Target sequence, calmodulin from Sporadotrichida (possibly only part of the protein): MFDKDGDGTITAKELGIVMRQLGLNPTEDELLEMIQEVDEDGNGEINFTEFLTIMAHKMKDADTELGTLEAFRVFDKERTGFISKTELKNIIMNLGETMAEEEAEELLQEAEVNPDGNVDYMSFVKGLFSNL

Starting binder sequence, a 74-residue minibinder: SRSLRDMHRFFFQLLESVEDEEELYRLFRIIDRFLRREIKEKEDEDDEEYEFLKKLRFVFRLNVSAVIEKFRRQ

Backbone model:
Amino acid sequence: MFDKDGDGTITAKELGIVMRQLGLNPTEDELLEMIQEVDEDGNGEINFTEFLTIMAHKMKDADTELGTLEAFRVFDKERTGFISKTELKNIIMNLGETMAEEEAEELLQEAEVNPDGNVDYMSFVKGLFSNL
Amino acid sequence: SRSLRDMHRFFFQLLESVEDEEELYRLFRIIDRFLRREIKEKEDEDDEEYEFLKKLRFVFRLNVSAVIEKFRRQ
Repeated sequence: MFDKDGDGTITAKELGIVMRQLGLNPTEDELLEMIQEVDEDGNGEINFTEFLTIMAHKMKDADTELGTLEAFRVFDKERTGFISKTELKNIIMNLGETMAEEEAEELLQEAEVNPDGNVDYMSFVKGLFSNL
Repeated sequence: SRSLRDMHRFFFQLLESVEDEEELYRLFRIIDRFLRREIKEKEDEDDEEYEFLKKLRFVFRLNVSAVIEKFRRQ
């Protein structure tokens, strides 16, 4: 349903589908108006960045730092505050369609790993959100 | 920068609203593909945005995995 061409643009129909999944119920005219507010080319389609701008304005504020910490805690069953880099790599590689190992390593370069091979994810998350 | 904060807020809110695994996977593929493209476009231009986009994609994939894990525990 979403961006079948893979060209990085989103139509009013696709925007409507996402908004309805979020519990919103826009009319076709409202969808066209939202697109026109960000549509630089005037072609009735929007790129992903423009799509995110529309959606961010329609969404409630969320504490993404806390949500990210809770995501780590799903996999930290013993509540140690740490998770191995190997486990993190497996977690992010094995989502439906397999990600290449070198790509996963690139994403994990920013995670500081202690001598045991583990990541202090509280420190990682704080570092991530302090750059905003 | 401000749009990157909006991306974080949007992704988290979207993941909280999804009620079944099939919808989650469809949205995951769309968002992950766009993030991959954005990372590639910034690879040579801006080390700070490039590094931040990689962290964002990592966090997004981690959050998706956590939601799937919660579905399977139920």

The site is a largely helical surface of the target, mixing nonpolar and acidic side chains, and all three binder helices reach it. Every structure and binding change here comes from computation, with nothing measured at the bench. Mutations are always in the binder, and each mutant is compared with the parent sequence, the best design so far.

Would Met7 to Tyr with Arg37 to Tyr bind better or worse than the parent? Met7 rests on target Leu52, and Arg37 hydrogen-bonds to the backbone of target Gly6 and Asp7.

Result: Neither; predicted binding is about the same, and the parent stays. Tyr7 keeps the Leu52 contact, while Tyr37 lies against target Asp7 and Gly8. New packing may offset the lost hydrogen bonds.

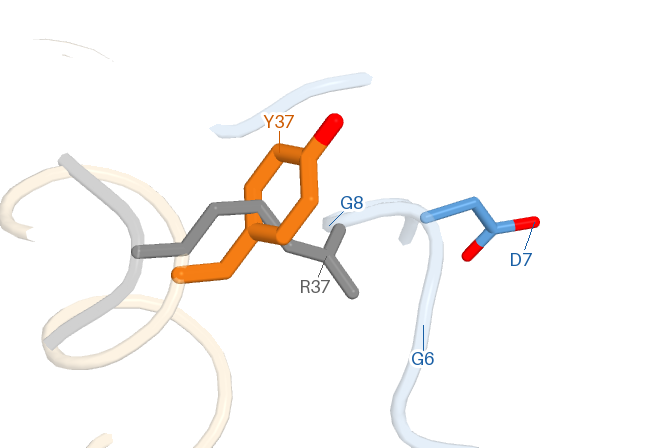
Arg37 to Tyr beside target Gly6, Asp7 and Gly8, with the old side chain gray, the new one orange and target residues blue. Each close-up shows one of several predicted models, with close polar atoms joined by dashes; the discussion ignores those that don't recur across predictions.

Is Ser65 to Ile harmful or helpful? Ser65, in the third helix, touches target Phe75 and hydrogen-bonds to the backbone of target Ile91.

Result: Harmful, the prediction suggests, so it is dropped. The mutant has no reliable placement on the target. Isoleucine lacks the hydroxyl and may be too bulky here.

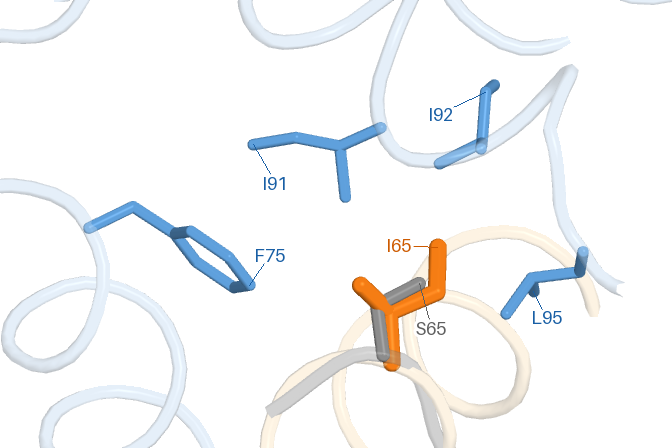
Ser65 to Ile, overlaid on the parent's pose, near target Phe75 and Ile91.

Does Asp6 to Leu improve or worsen binding? Asp6, in the first helix, only grazes target Ala56.

Result: Neither; it looks neutral in the model and is not kept. Leu6 reaches target Leu52, Thr53 and Ala56, but contacts lost by binder Arg9, Phe34 and Arg37 may cancel the gain.

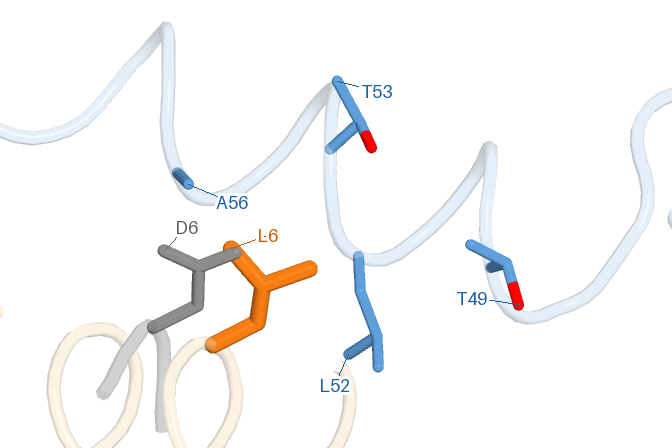
Asp6 to Leu near target Leu52, Thr53 and Ala56.

Does Val64 to Pro with Glu69 to Met give the target a stronger partner? Val64 lies against target Leu95, and Glu69 against target Val74 and Phe75.

Result: No, a far weaker one by prediction, and both are discarded. No dependable pose emerges. Proline, which cannot donate a backbone hydrogen bond, probably disrupts the third helix, though neither mutation is tested alone.

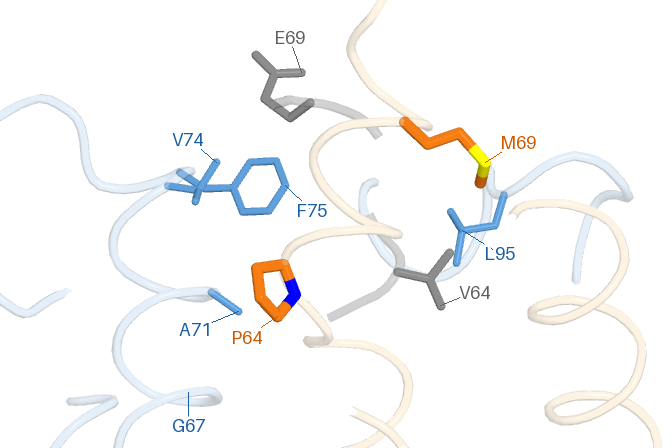
Val64 to Pro and Glu69 to Met, overlaid on the parent's pose, near target Val74, Phe75 and Leu95.

What is the effect of Ala66 to Pro? The methyl group of Ala66 sits against target Ala71 and Val74.

Result: Very unfavourable: predicted binding suffers greatly, and the parent stays. The model cannot settle on a complex, plausibly because proline distorts the helix where it meets the target closely.

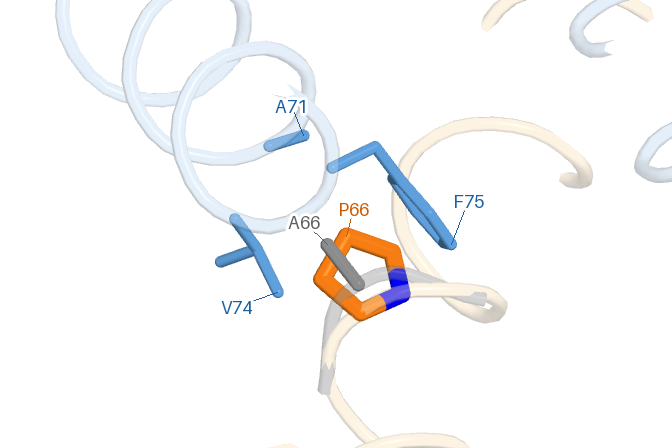
Ala66 to Pro near target Ala71, Val74 and Phe75.

Would Phe58 to Tyr with Asn63 to Leu make the binder better? Phe58 sits among target Phe72, Leu88, Ile92, Leu108 and Phe124, while Asn63 skims target Gly67, Thr68 and Ala71.

Result: Probably not; it is predicted to be worse and is set aside. Its pose is uncertain. Burying a hydroxyl in a nonpolar pocket could be costly, but Leu63 might equally be responsible.

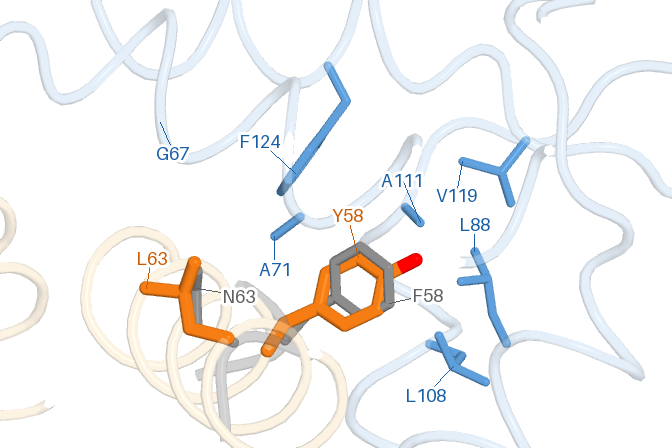
Phe58 to Tyr and Asn63 to Leu near target Gly67, Ala71, Leu88, Leu108 and Phe124.

Would Arg36 to Phe with Phe58 to Gly bind better or worse? Arg36, in the second helix, forms a salt bridge with target Glu103, and Phe58 fills the pocket just described.

Result: Neither; computed binding is about the same, so the parent stands. Phe36 merely brushes target Glu103, and Gly58 hardly reaches target Ile92 and Leu107. The contacts do not explain why such losses are tolerated.

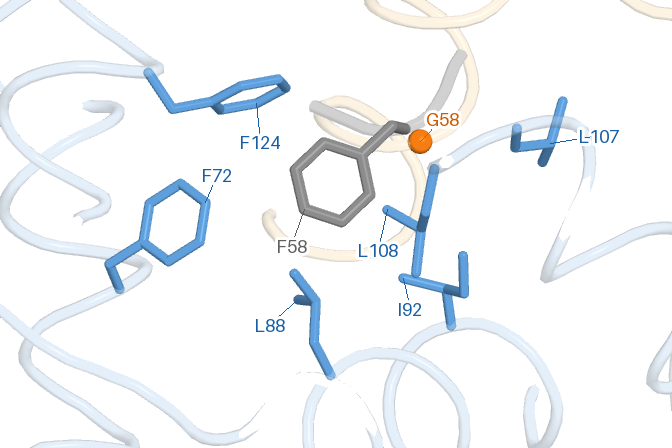
Phe58 to Gly amid target Phe72, Leu88, Ile92, Leu107, Leu108 and Phe124.

Is Phe11 to Ile harmful or helpful? Phe11, in the first helix, leans on target Phe48 and Leu52.

Result: Neither, apparently, in the prediction, and it is not adopted. Ile11 makes no lasting contact with the target, suggesting that this ring is dispensable.

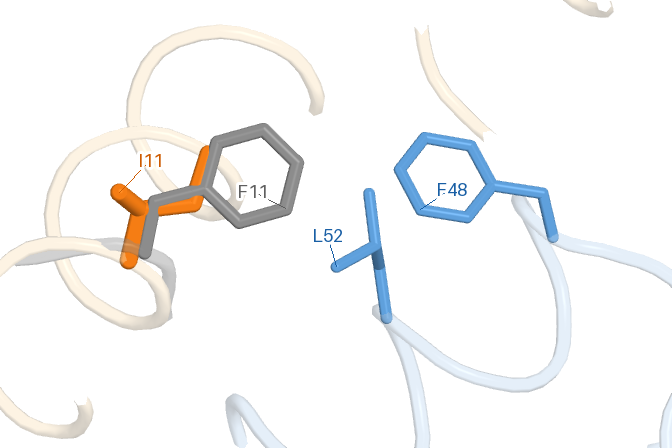
Phe11 to Ile near target Phe48 and Leu52.

Does Glu69 to Asp improve or worsen binding? Glu69 lies across target Val74 and Phe75.

Result: Neither; the modelled effect is neutral, and the parent stays. The shorter Asp69 keeps Val74 but loses Phe75, a contact that seems to matter little while this position is acidic.

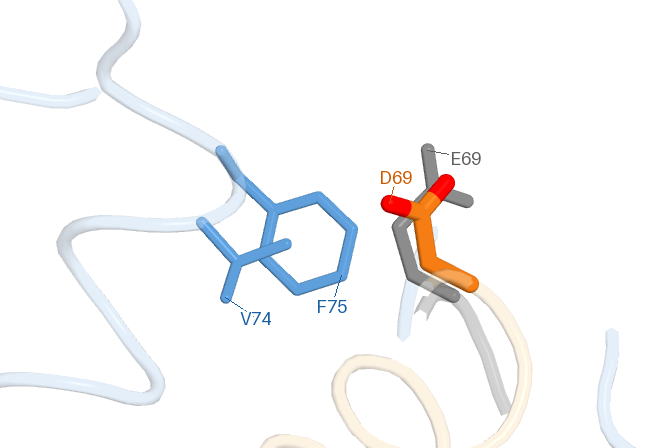
Glu69 to Asp beside target Val74 and Phe75.

Does Ala66 to Val give the target a stronger partner? Ala66 faces target Ala71 and Val74.

Result: No, a weaker one is predicted, and it is dropped. No trustworthy pose is found. Valine branches close to the backbone, so it may crowd the target as well as suit a helix less.

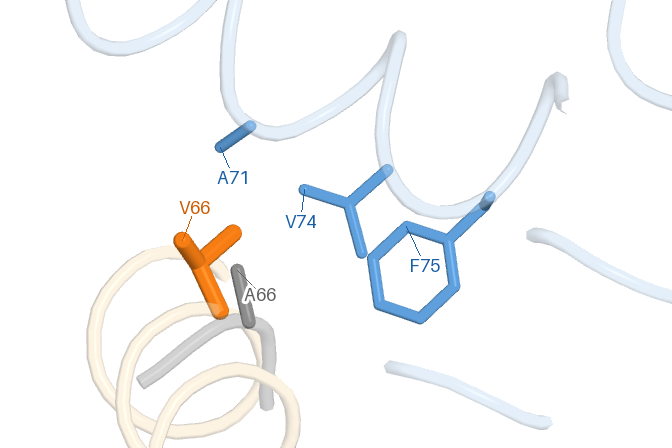
Ala66 to Val near target Ala71, Val74 and Phe75.

What is the effect of Ala66 to Ile with Lys70 to Tyr? Both original residues touch target Val74, and Ala66 also meets target Ala71.

Result: Strongly unfavourable: predicted binding falls sharply, and neither is kept. The complex is again unresolved. Crowding at position 66 would fit the proline and valine results, although Tyr70 may contribute.

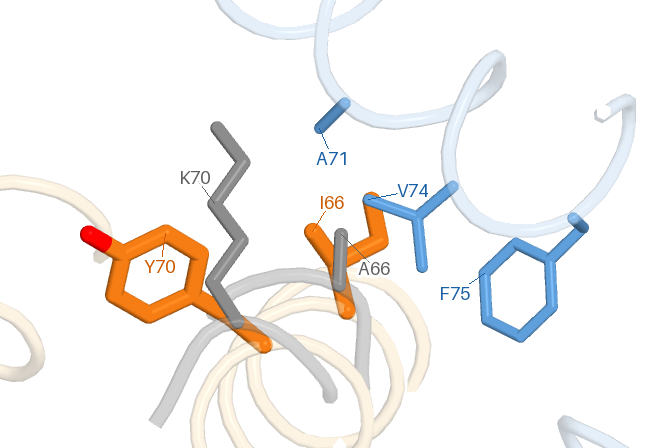
Ala66 to Ile and Lys70 to Tyr near target Ala71, Val74 and Phe75.

Would Phe10 to Met make the binder better? Phe10 nestles among target Phe51, Leu52, Met55 and Met59.

Result: Probably not; predicted binding looks unchanged, and the parent remains. Met10 loses Phe51 but keeps the rest, so a flexible nonpolar chain seems an adequate substitute.

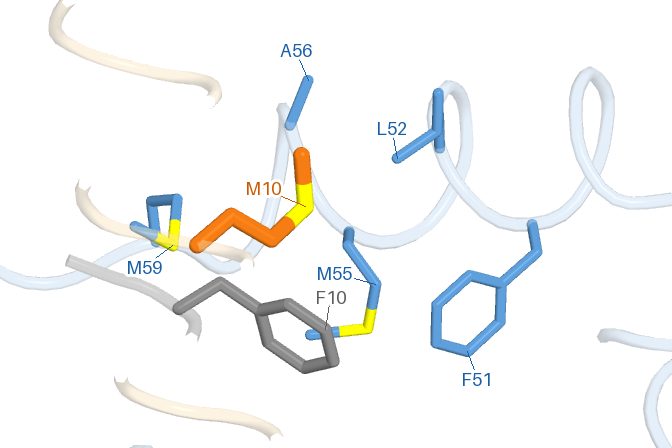
Phe10 to Met among target Phe51, Leu52, Met55 and Met59.

Would Glu51 to Tyr with Lys54 to His bind better or worse? In the third helix, Glu51 sits near the like charge of target Glu110, and Lys54 rests on target Glu106 and Leu107.

Result: Far better, by prediction, and this mutant becomes the parent. Tyr51 lightly touches target Gln109 and Glu110, His54 keeps the lysine's partners, and binder Leu4 gains target Phe129. Relief of charge repulsion is a likely reason, but the two mutations cannot be credited separately.

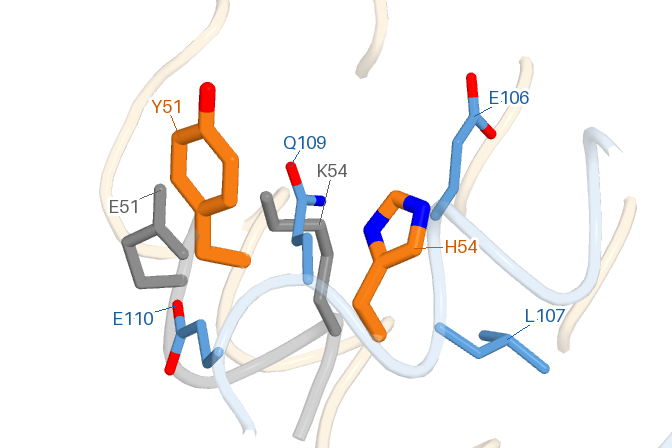
Glu51 to Tyr and Lys54 to His beside target Glu106, Leu107, Gln109 and Glu110.

Is Arg5 to Thr with Arg61 to Tyr harmful or helpful? Arg5 forms a salt bridge with target Glu65 and hydrogen-bonds to the backbone of target Phe129. Arg61 bonds to the backbone of target Ile92 and lies along target Leu95 and Met99.

Result: Harmful, according to the model, so both arginines stay. Thr5 only grazes target Leu132. Tyr61 keeps the packing and adds target Leu107, but loses the hydrogen bond. The missing polar links at either position could explain the decline.

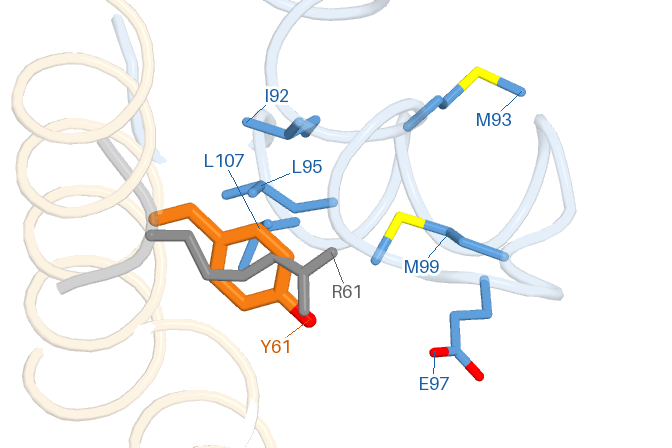
Arg61 to Tyr near target Ile92, Leu95, Met99 and Leu107.

Does Leu14 to Tyr improve or worsen binding? In the current parent, Leu14 just brushes target Leu22.

Result: It greatly worsens predicted binding and is discarded. Tyr14 finds no stable contact, the binder shifts, and binder Arg5 loses its salt bridge and hydrogen bond. The larger ring may not fit the original arrangement.

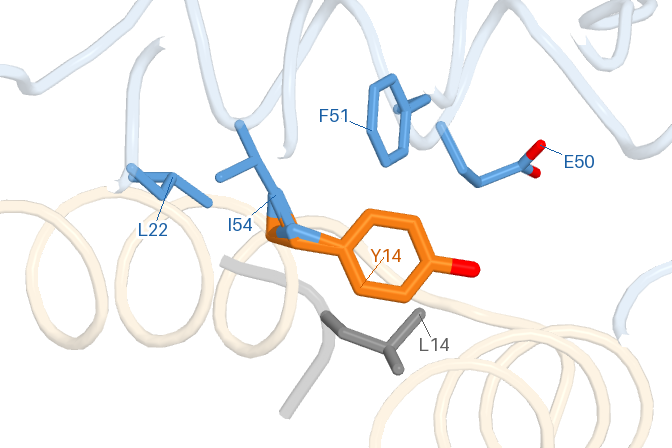
Leu14 to Tyr near target Leu22, Glu50, Phe51 and Ile54.

Does Phe12 to Thr give the target a stronger partner? Phe12 lies against target Thr64 and Gly67.

Result: No, a much weaker one in the model, so Phe12 stays. Thr12 scarcely reaches Thr64. Glycine leaves room on a helix surface, which a broad ring can probably cover and threonine cannot.

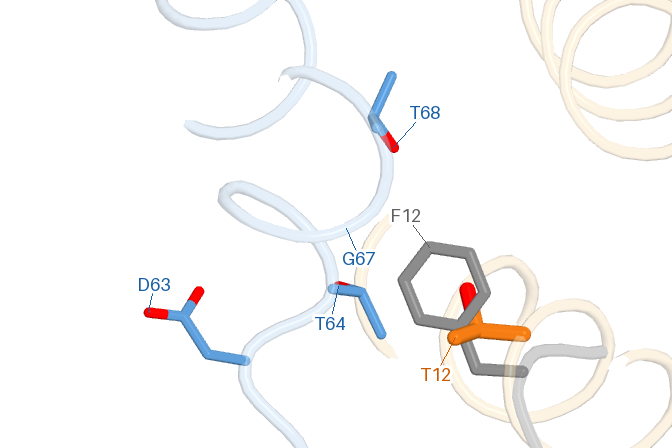
Phe12 to Thr near target Thr64 and Gly67.

What is the effect of His8 to Leu? In the current parent, His8 contacts target Thr64.

Result: Favourable: predicted binding improves, and Leu8 joins the parent. It keeps Thr64 and also meets target Phe129. Leucine favours helices and likely suits that nonpolar ring better than polar histidine does.

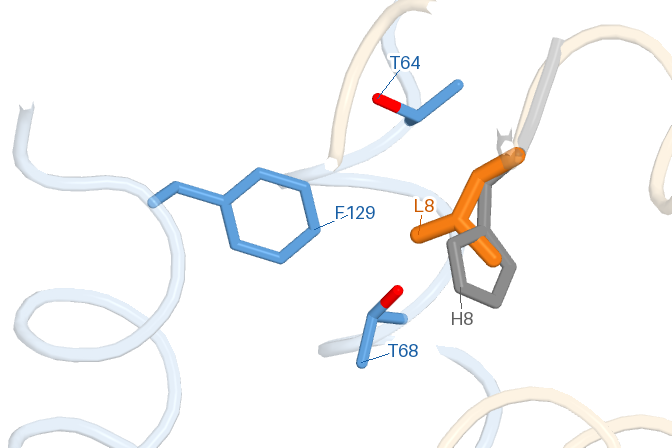
His8 to Leu near target Thr64, Thr68 and Phe129.

Would Glu69 to Lys make the binder better? Glu69 still rests on target Val74 and Phe75.

Result: Probably, yes; predicted binding improves, and Lys69 is carried forward. It touches the same residues, while binder Leu14 gains target Val18 and binder Ile30 gains target Glu14 and Ile17. No salt bridge appears at position 69, but positive charge may suit this acidic target, consistent with aspartate bringing no gain.

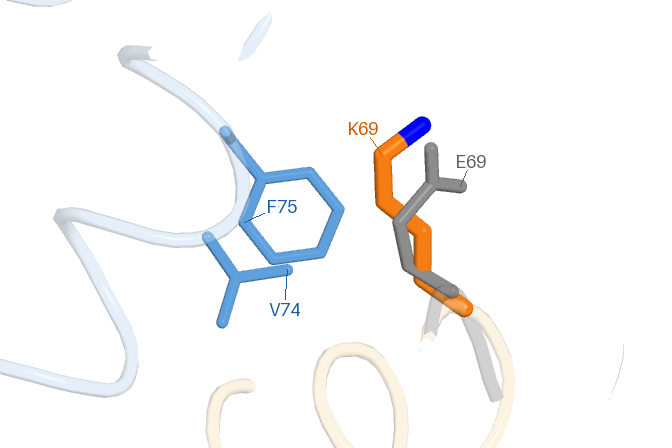
Glu69 to Lys beside target Val74 and Phe75.

Would Glu49 to Asn with Ser65 to Val bind better or worse? Glu49 hydrogen-bonds to target Thr49. Ser65 touches target Phe75 and Ile91 and bonds to the latter's backbone.

Result: Far worse, by prediction, and the parent stays. Asn49 has no consistent partner, and Val65 adds target Leu95 but loses the hydrogen bond. The earlier isoleucine result suggests that serine matters, though Asn49 may share the blame.

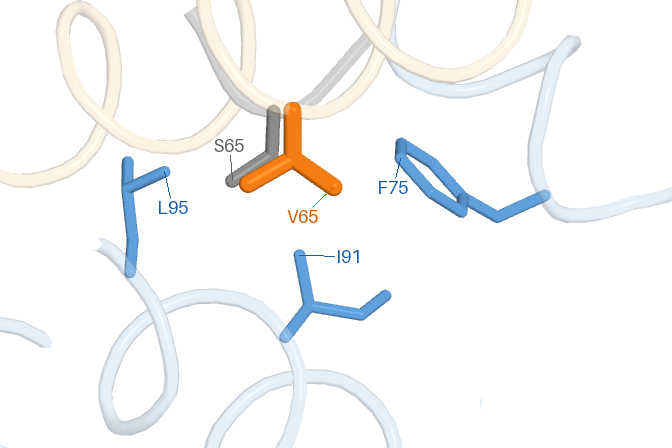
Ser65 to Val near target Phe75, Ile91 and Leu95.

The best design combines His8 to Leu, Glu51 to Tyr, Lys54 to His and Glu69 to Lys. It is predicted to bind far better than the starting binder, with a confidently modelled interface.

Final sequence: SRSLRDMLRFFFQLLESVEDEEELYRLFRIIDRFLRREIKEKEDEDDEEYYFLHKLRFVFRLNVSAVIKKFRRQ

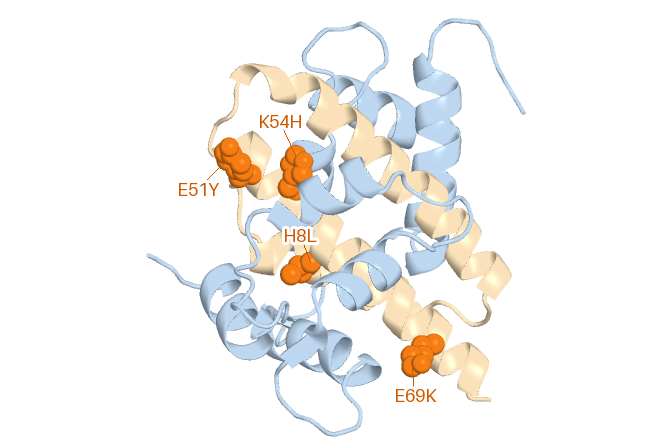
The final complex, with the target pale blue, the binder pale orange and side chains that differ from the start as orange spheres.

For this target, the predictions favour nonpolar side chains along the binder's first helix: leucine at 8 against target Thr64 and Phe129, phenylalanine at 12 over target Gly67, and leucine rather than tyrosine at 14. Position 10 accepts phenylalanine or methionine, and position 11 can lose its ring.

In the third helix, they favour small residues at the close approaches: serine at 65, bonded to the backbone of target Ile91, and alanine at 66, facing target Ala71 and Val74. They also favour Tyr51 with His54 beside the acidic stretch around target Glu110, lysine at 69, and keeping the polar links of binder Arg5 and Arg61, which were tested only together. Binder Phe58 fills a nonpolar pocket, yet the neutral mutant containing Gly58 leaves its importance uncertain.

The predictions argue against proline in the third helix, branched side chains at 65 or 66, and probably acidic residues at 51 or 69. Extra nonpolar contact alone, as at position 6, does not assure a predicted gain.